How does a binder grip a surface made largely of loops, where aromatic rings sit beside bare backbone and scattered charges? That is the problem posed by this site on the NHR domain of NEURL3, a human E3 ubiquitin ligase. All structures and binding outcomes here are computed from predicted interfaces, not measured.

Target sequence: ALRFHAEAKGAQVRLDTRGCIAHRRTTFHDGIVFSQRPVRLGERVALRVLREESGWCGGLRVGFTRLDPACVSVPSLPPFLCPDLEEQSPTWAAVLPEGCALTGDLVRFWVDRRGCLFAKVNAGCRLLLREGVPVGAPLWAVMDVYGTTKAIELLDP

Starting nanobody: QVQLQESGGGLVQPGGSLRLSCAASGFTFSDYDMSWVRQAPGEGREWVSDIGGGGKKTFYADSVKGRFTIARDNVKNTLYLLMDSLKSDDTAVYYCARIGEGKGDLSGGRIHWGQGTQVTVSS

Predicted starting complex, target first:
């Protein structure tokens, strides 16, 4: 099962003691979080949106990165996954549509063998968020608890 | 094209007040969260205050909380920062920033910066 990396996280992120819940404290930004380990090929990352904060524009961002969070310099993390971390590092991410990350929603995202980043929200249709993710070396999941998304929980199998 | 033009900076004594403005054009202003970000000489950028597209949700850095007020006028497409009880530590160039993607925009956001306006607090 995946947990959030305990150390490599945005300045506004508070994690619970188990590393399963990430909560953004104030801002609409500085909410980047990583999985504690690389994902397995085809592994779906599953999360539940626990809390929304109305009044911001845009929400949850998800993706994959070559950055090993154990090697991340935390002061150097930018405020935004898209576009900042993507431009600064080997990271491939996408913004979920505004209406797709409501409180209670189940979001699953993964990268397939062809390097396509998909997401599925609840029982909805599979969404192609992005292409061109290199698959042939380890990838960590990366998420941004951004804007209207205030808290997320990684789900255990 | 997105344009952000700051004004209202200047020299002020400690304890004084200033009102910064940022005129915005080239995009639907109310669809975007906006920020004031400052940079003191030789320092990194500090996120001072944020305001949601509708003008209701705000954030303030601890260093300015209670002294600064962010506001927006979505009719005039203008962002404001009202700065009271100014201290020498508030001396910086202040930038208006449009952050992230707008309402309904799925292409991913980018940060658009204004040119900055200098605020100097000295006796």
């Amino acid at each position: 099962a995946l947990r959030f990396h305990a150390e490599a996280k945005g300045a506004q992120v508070r994690l619970d003691t188990r590393g399963c819940i990430a909560h953004r404290r104030t801002t609409f930004h500085d909410g980047i979080v990583f999985s504690q380990r690389p994902v397995r090929l085809g592994e779906r990352v599953a999360l539940r949106v626990l809390r929304e904060e109305s009044g911001w524009c845009g929400g949850l961002r998800v993706g994959f990165t070559r950055l090993d969070p154990a090697c991340v310099s935390v002061p150097s993390l930018p405020p935004f996954l898209c576009p900042d971390l993507e431009e600064q590092s080997p990271t491939w991410a996408a913004v979920l549509p505004e209406g797709c990350a409501l409180t209670g929603d189940l979001v699953r995202f993964w990268v397939d063998r062809r390097g396509c980043l998909f997401a599925k929200v609840n029982a909805g249709c599979r969404l192609l968020l992005r292409e061109g993710v290199p698959v042939g070396a380890p990838l960590w999941a990366v998420m941004d608890v951004y804007g209207t998304t205030k808290a997320i929980e990684l789900l255990d199998p | 094209q997105v344009q952000l033009q700051e004004s209202g900076g200047g020299l002020v004594q400690p304890g004084g007040s200033l009102r910064l403005s940022c005129a915005a054009s080239g995009f639907t202003f109310s669809d975007y969260d906006m920020s004031w970000v400052r940079q003191a000489p030789g320092e990194g950028r500090e996120w001072v205050s944020d305001i949601g597209g509708g003008g209701k949700k705000t954030f303030y850095a601890d260093s300015v909380k209670g002294r600064f007020t962010i506001a927006r006028d979505n009719v005039k497409n203008t962002l404001y920062l009202l700065m009271d009880s100014l201290k020498s530590d508030d001396t910086a160039v202040y930038y208006c920033a449009r952050i992230g993607e707008g309402k309904g925009d799925l292409s991913g956001g980018r940060i658009h910066w204004g040119q900055g306006t200098q605020v100097t607090v000295s006796s």

Numbering runs sequentially along each chain, not by an antibody scheme. Each trial changes the best nanobody so far, called the template.

## Trial 1: K57T + G109P

Q: The binder's Lys57, in CDR2, lies against target Glu53, Gly55 and Trp56, forming a salt bridge with the glutamate. Gly109, in CDR3, grazes target Cys82 and Pro83. What does K57T + G109P do?

A: It ranks worse, and no reliable pose emerges. Either the lost charge or a stiffer CDR3 could be responsible.

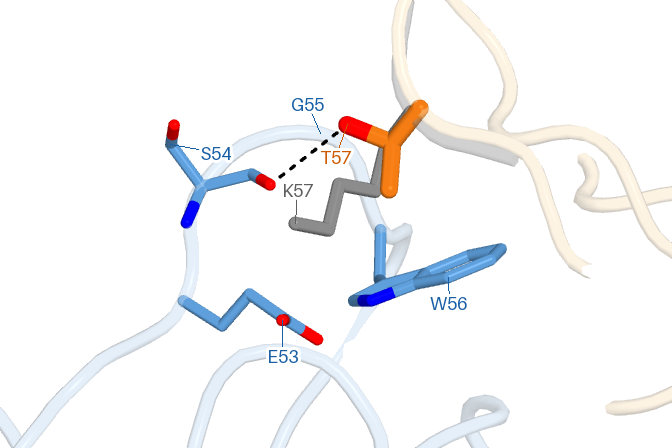
K57T near target Glu53, Gly55 and Trp56, with the old side chain gray, the new one orange and target residues blue. Only one of the repeated predictions is pictured each time, with dashes for its possible hydrogen bonds; a bond that most other predictions lack is treated as absent in the text.

## Trial 2: Y32S

Q: Tyr32, in CDR1, only brushes target Cys57. How does Y32S fare?

A: It comes out behind in the prediction, with the binder's placement uncertain. So faint a contact does not explain the loss.

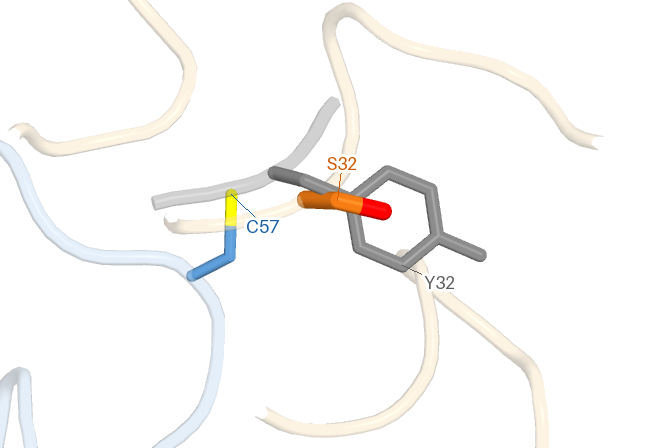
Y32S beside target Cys57.

## Trial 3: S35W

Q: CDR1's Ser35 just reaches target Phe28. What happens with the much larger side chain of S35W?

A: The change is predicted to be damaging. There is no dependable structure to inspect, but tryptophan may not have room.

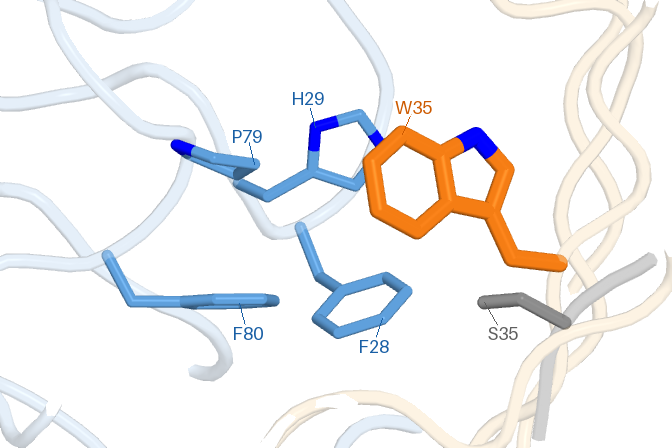
S35W with target Phe28, His29, Pro79 and Phe80.

## Trial 4: D33F

Q: Asp33, in CDR1, nestles against target Phe28, Trp56 and Cys57 and hydrogen-bonds to the cysteine's backbone. What comes of D33F?

A: The design ranks worse and lacks a convincing pose. Phenylalanine's side chain cannot hydrogen-bond, which may matter even among aromatic neighbors.

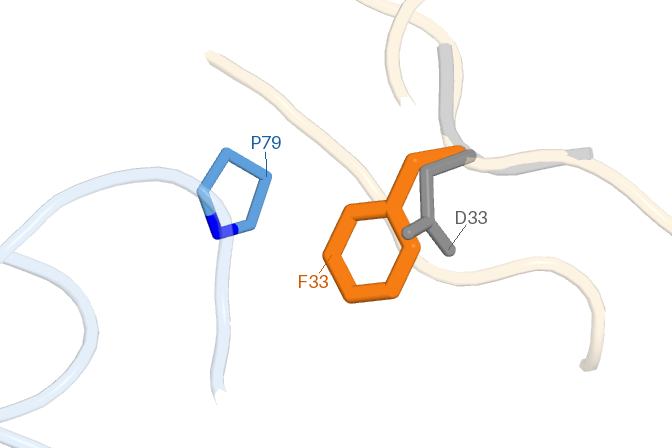
D33F near target Pro79, with the old binder laid onto the new pose.

## Trial 5: K103H + I111R

Q: In CDR3, Lys103 skims target Cys57 and Glu98, while Ile111 rests on target Phe80. How does K103H + I111R compare?

A: The pair falls behind in the prediction, without a settled binding mode. A long, charged side chain may suit that spot poorly, though the histidine could also be at fault.

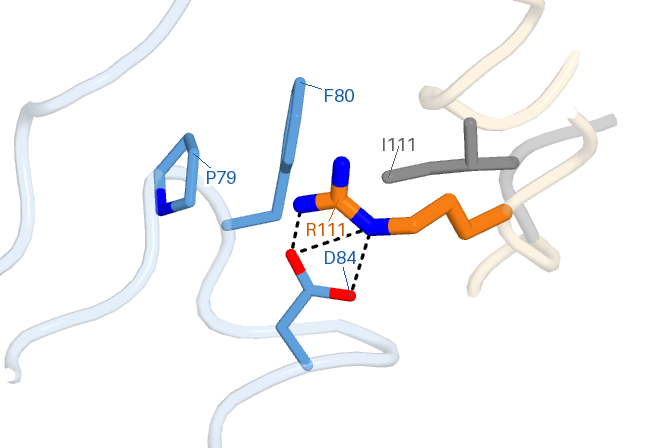
I111R with target Pro79, Phe80 and Asp84.

## Trial 6: D50H

Q: CDR2's Asp50 contacts target Phe28 and Trp56 and hydrogen-bonds to target His29. What about D50H?

A: It probably ranks worse. The pose is uncertain, but a bulkier ring might disturb that hydrogen bond.

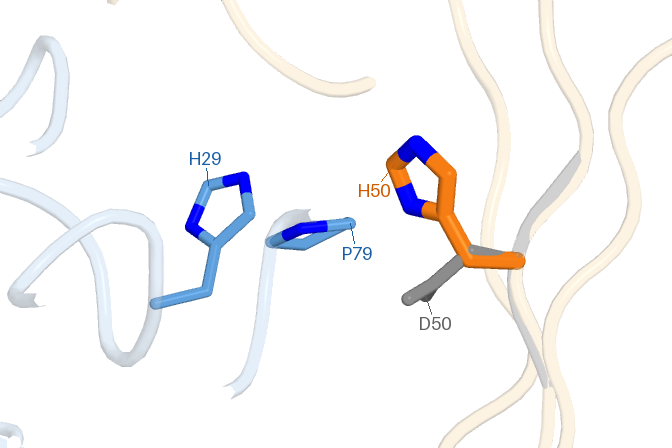
D50H near target His29 and Pro79, with the old binder laid onto the new pose.

## Trial 7: I51W + K57M

Q: In CDR2, Ile51 lightly touches target Trp56, and Lys57 pairs with target Glu53. Where does I51W + K57M land?

A: It is predicted to be damaging and gives no trustworthy complex. Added bulk and the missing charge cannot be separated as causes.

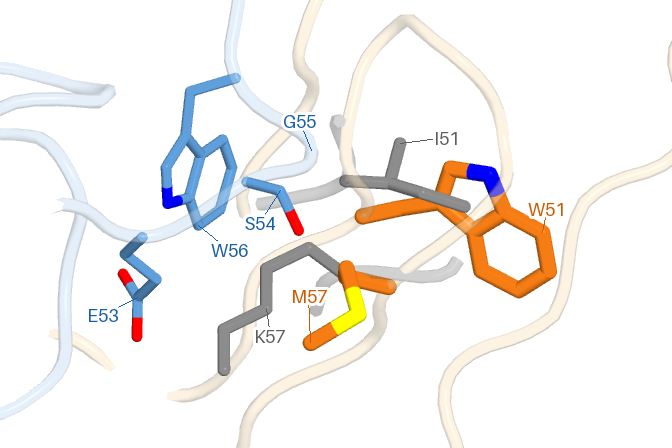
I51W + K57M near target Glu53, Gly55 and Trp56.

## Trial 8: G53F + K57P

Q: The binder's Gly53, in CDR2, hardly meets target Gly55 and Cys57, and its Lys57 still has the salt bridge. What does G53F + K57P bring?

A: It ranks better and becomes the template. The new Phe53 covers target Gly55, Trp56 and Cys57, while Pro57 keeps the lysine's packing partners without the salt bridge. In CDR3, Leu106 gains target Glu98 and Glu101 loses target Val95. Broader packing, a more rigid loop or both may account for the gain.

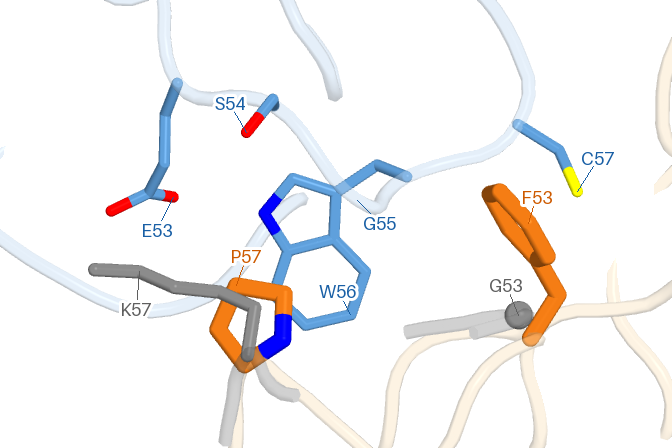
G53F + K57P along target residues Glu53 to Cys57.

## Trial 9: D33N

Q: The binder's Asp33 still touches target Phe28, Trp56 and Cys57. What follows when D33N swaps its acid for an amide?

A: The design comes out far ahead in the prediction and is the new template. Asn33 keeps the same packing and the hydrogen bond to target backbone. Binder Lys103 now meets target Cys57, while Leu106 leaves target Glu98. The likely benefit is hydrogen bonding without the cost of burying a charge among aromatic rings.

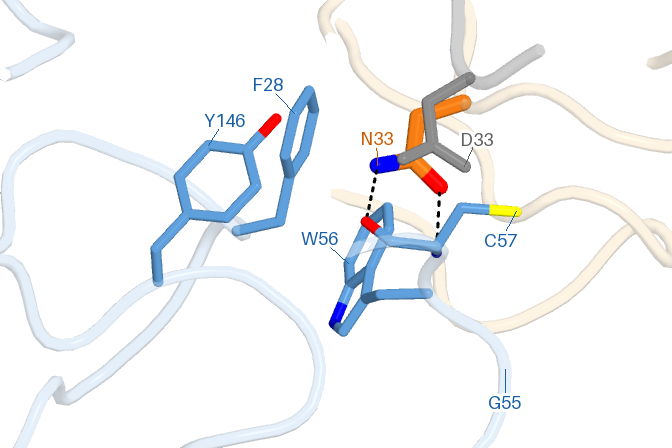
D33N among target Phe28, Trp56, Cys57 and Tyr146.

## Trial 10: N33A + R110M

Q: Binder Asn33 bonds to the backbone of target Cys57, and CDR3's Arg110 grazes target Pro83. How does N33A + R110M do?

A: It ranks far worse, with no reliable pose. Losing the amide is a plausible cause, although the methionine may contribute.

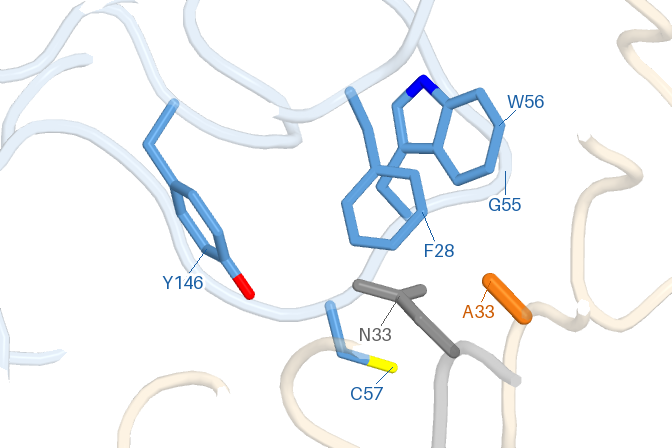
N33A among target Phe28, Trp56, Cys57 and Tyr146.

## Trial 11: F53P

Q: The template's Phe53 lies over target Gly55, Trp56 and Cys57, with a backbone-to-backbone hydrogen bond to the glycine. What is the effect of F53P?

A: It is predicted to be damaging. Proline, which has no backbone NH, loses both the bond and the packing at target Gly55, a possible explanation. Binder Asn33, Trp47 and Lys103 also shed contacts, though Arg110 gains target Pro83.

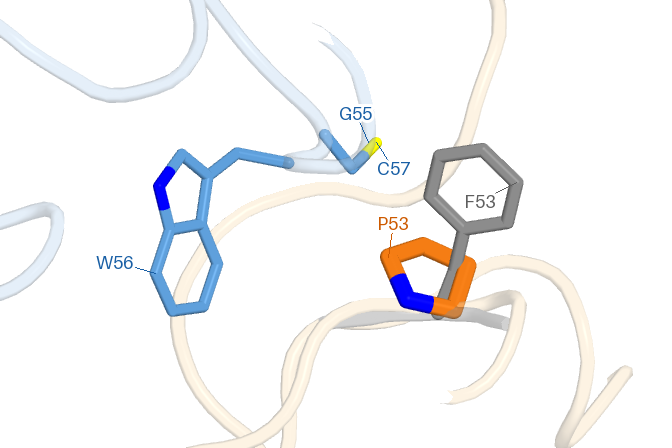
F53P beside target Gly55, Trp56 and Cys57.

## Trial 12: I111M

Q: Binder Ile111 leans on target Phe80. Does I111M make a difference?

A: The change is predicted to be tolerated, ranking about level, so the template stays. Methionine touches the same ring and appears to be an even trade.

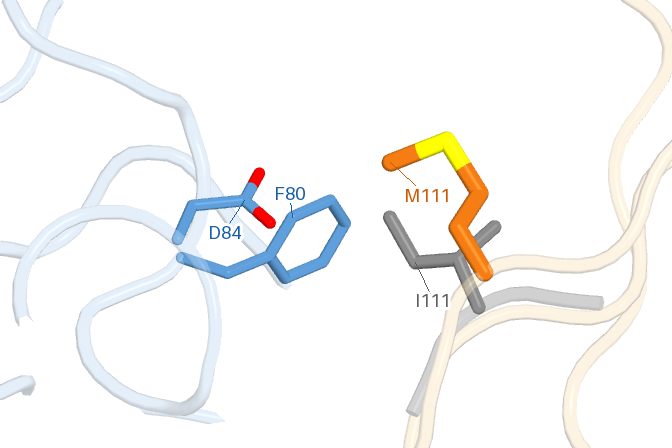
I111M with target Phe80 and Asp84.

## Trial 13: P57Y + G100W

Q: Binder Pro57 sits against target Glu53, Gly55 and Trp56, and CDR3's Gly100 just reaches target Tyr146. What does P57Y + G100W yield?

A: It comes out far behind in the prediction. Tyr57 keeps proline's partners, and Trp100 reaches target Arg61, Cys82, Pro83 and Val95. However, binder Phe53 loses its backbone bond and Lys103 leaves target Cys57. The large rings may add contacts at the expense of the existing fit.

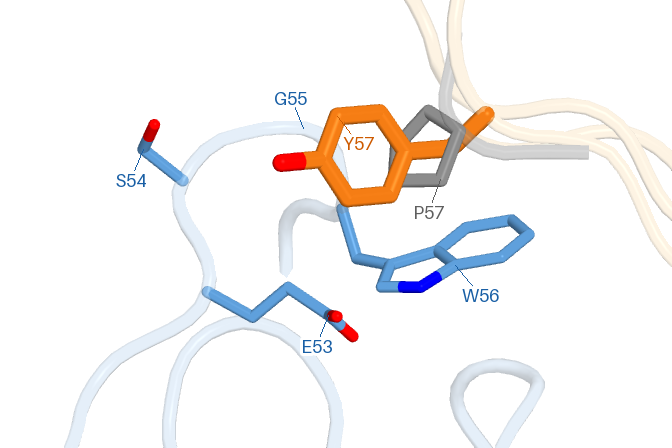
P57Y near target Glu53, Gly55 and Trp56.

## Trial 14: F53P + P57T

Q: The binder's Phe53 and Pro57 both touch target Gly55 and Trp56. What happens with F53P + P57T?

A: The pair ranks about the same, leaving the template in place. Pro53 loses target Gly55 and Thr57 loses target Glu53, while binder Asp50 gains a hydrogen bond to target Thr27. Since F53P alone ranks worse, the two positions seem to influence each other.

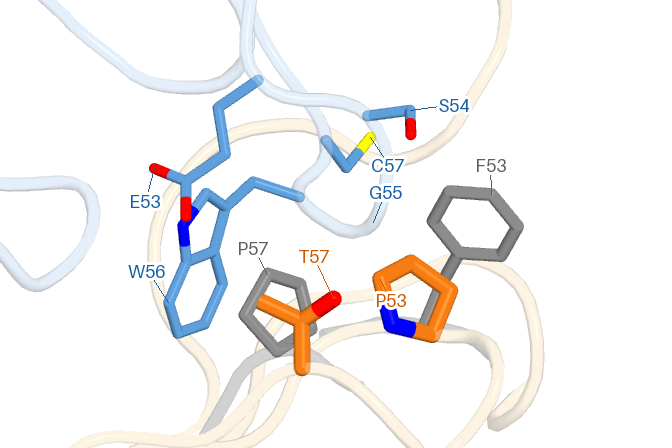
F53P + P57T along target residues Glu53 to Cys57.

## Trial 15: I111T

Q: I111T puts a smaller, polar side chain where binder Ile111 meets target Phe80. How does it rank?

A: Slightly better, and it is carried into the template. Thr111 scarcely touches the ring, so the contacts do not explain the gain. Close packing here seems dispensable.

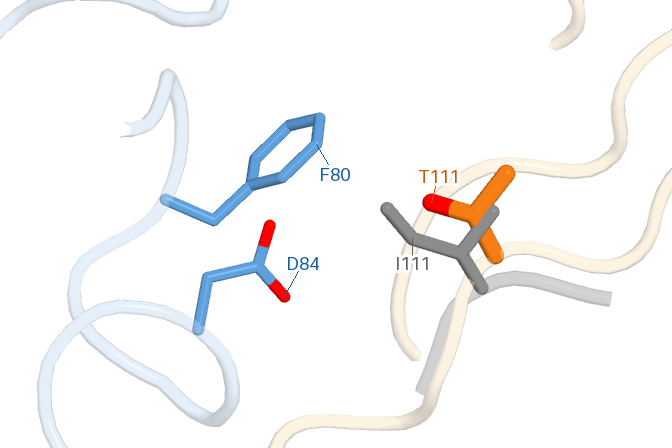
I111T with target Phe80 and Asp84.

## Trial 16: P57T

Q: Binder Pro57 still contacts target Glu53, Gly55 and Trp56. What does P57T do by itself?

A: It is predicted to be highly damaging. Thr57 gains a hydrogen bond to the backbone of target Ser54 but leaves Glu53. CDR3 contacts rearrange, and the binder's framework Trp47 loses target Pro79 and Phe80. Proline may hold a loop shape that matters when binder position 53 is phenylalanine.

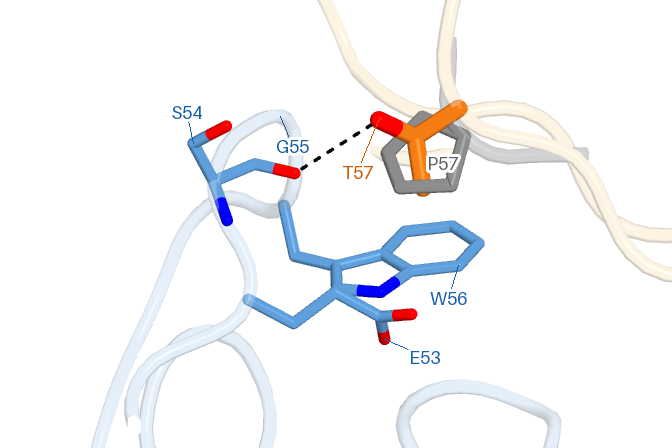
P57T near target Glu53, Ser54, Gly55 and Trp56.

## Trial 17: F53Y

Q: F53Y adds a hydroxyl to the binder ring covering target Gly55, Trp56 and Cys57. What is the result?

A: The prediction puts it behind the template. Tyr53 keeps the local contacts, but binder Pro57 leaves target Glu53, and Arg110 loses a salt bridge that the template makes with target Glu87. The hydroxyl may nudge the whole pose.

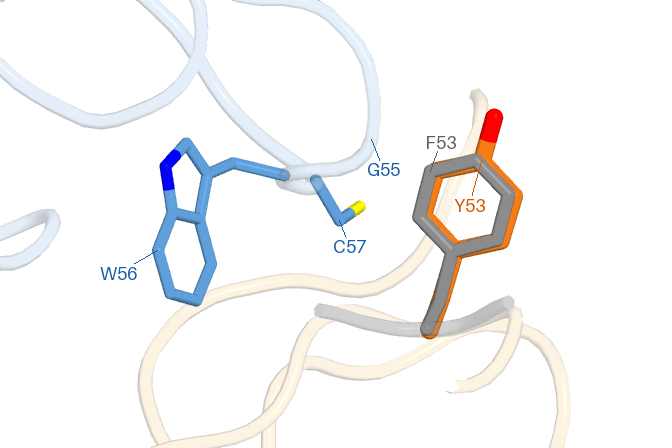
F53Y beside target Gly55, Trp56 and Cys57.

## Trial 18: P57I

Q: P57I places a branched hydrocarbon where the binder's proline meets target Glu53, Gly55 and Trp56. How does it compare?

A: It ranks worse. Those contacts survive, but binder Trp47 loses target Phe80, and Arg110 loses its salt bridge. This again suggests that proline contributes through backbone shape.

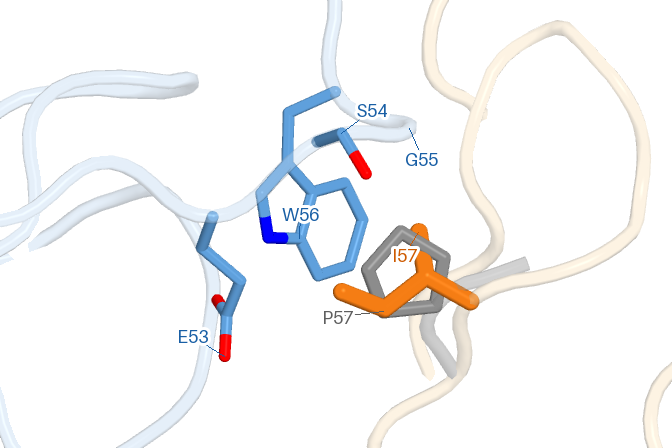
P57I near target Glu53, Gly55 and Trp56.

## What this target wants

The best design carries D33N + G53F + K57P + I111T. It ranks far better than the start, and its interface is predicted with confidence.

Final sequence: QVQLQESGGGLVQPGGSLRLSCAASGFTFSDYNMSWVRQAPGEGREWVSDIGFGGKPTFYADSVKGRFTIARDNVKNTLYLLMDSLKSDDTAVYYCARIGEGKGDLSGGRTHWGQGTQVTVSS

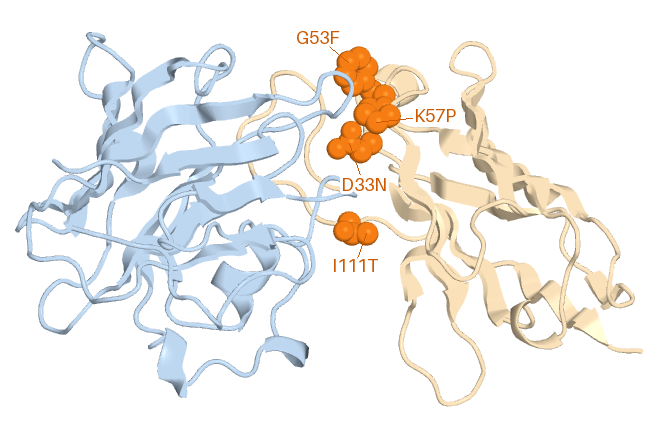
The final complex, with the target pale blue, the binder pale orange and the side chains that differ from the start as orange spheres.

The predictions favor a close fit to the target loop at Gly55, Trp56 and Cys57. The clearest preference is a small, neutral hydrogen-bonding side chain, asparagine, at binder position 33. In CDR2, Phe53 and Pro57 are favored as a pair, although proline and threonine there rank about level with them. Binder position 111 accepts isoleucine or methionine, with a slight edge for threonine.

Around this core, the binder's hydrophobic Trp47, Phe59 and Ile99 cover target residues Thr26 to His29, Pro79 and Phe80. Its Asp50 hydrogen-bonds to target His29, and its Glu101 and Arg110 pair with target Arg61 and Glu87, respectively. These modelled contacts look worth keeping, though most are untested by any change.

The predictions argue against aspartate or phenylalanine at binder position 33, serine at 32, tryptophan at 35 and probably histidine at 50. They also discourage replacing just one member of the Phe53 and Pro57 pair, or assuming that more bulk and more contacts make a better interface.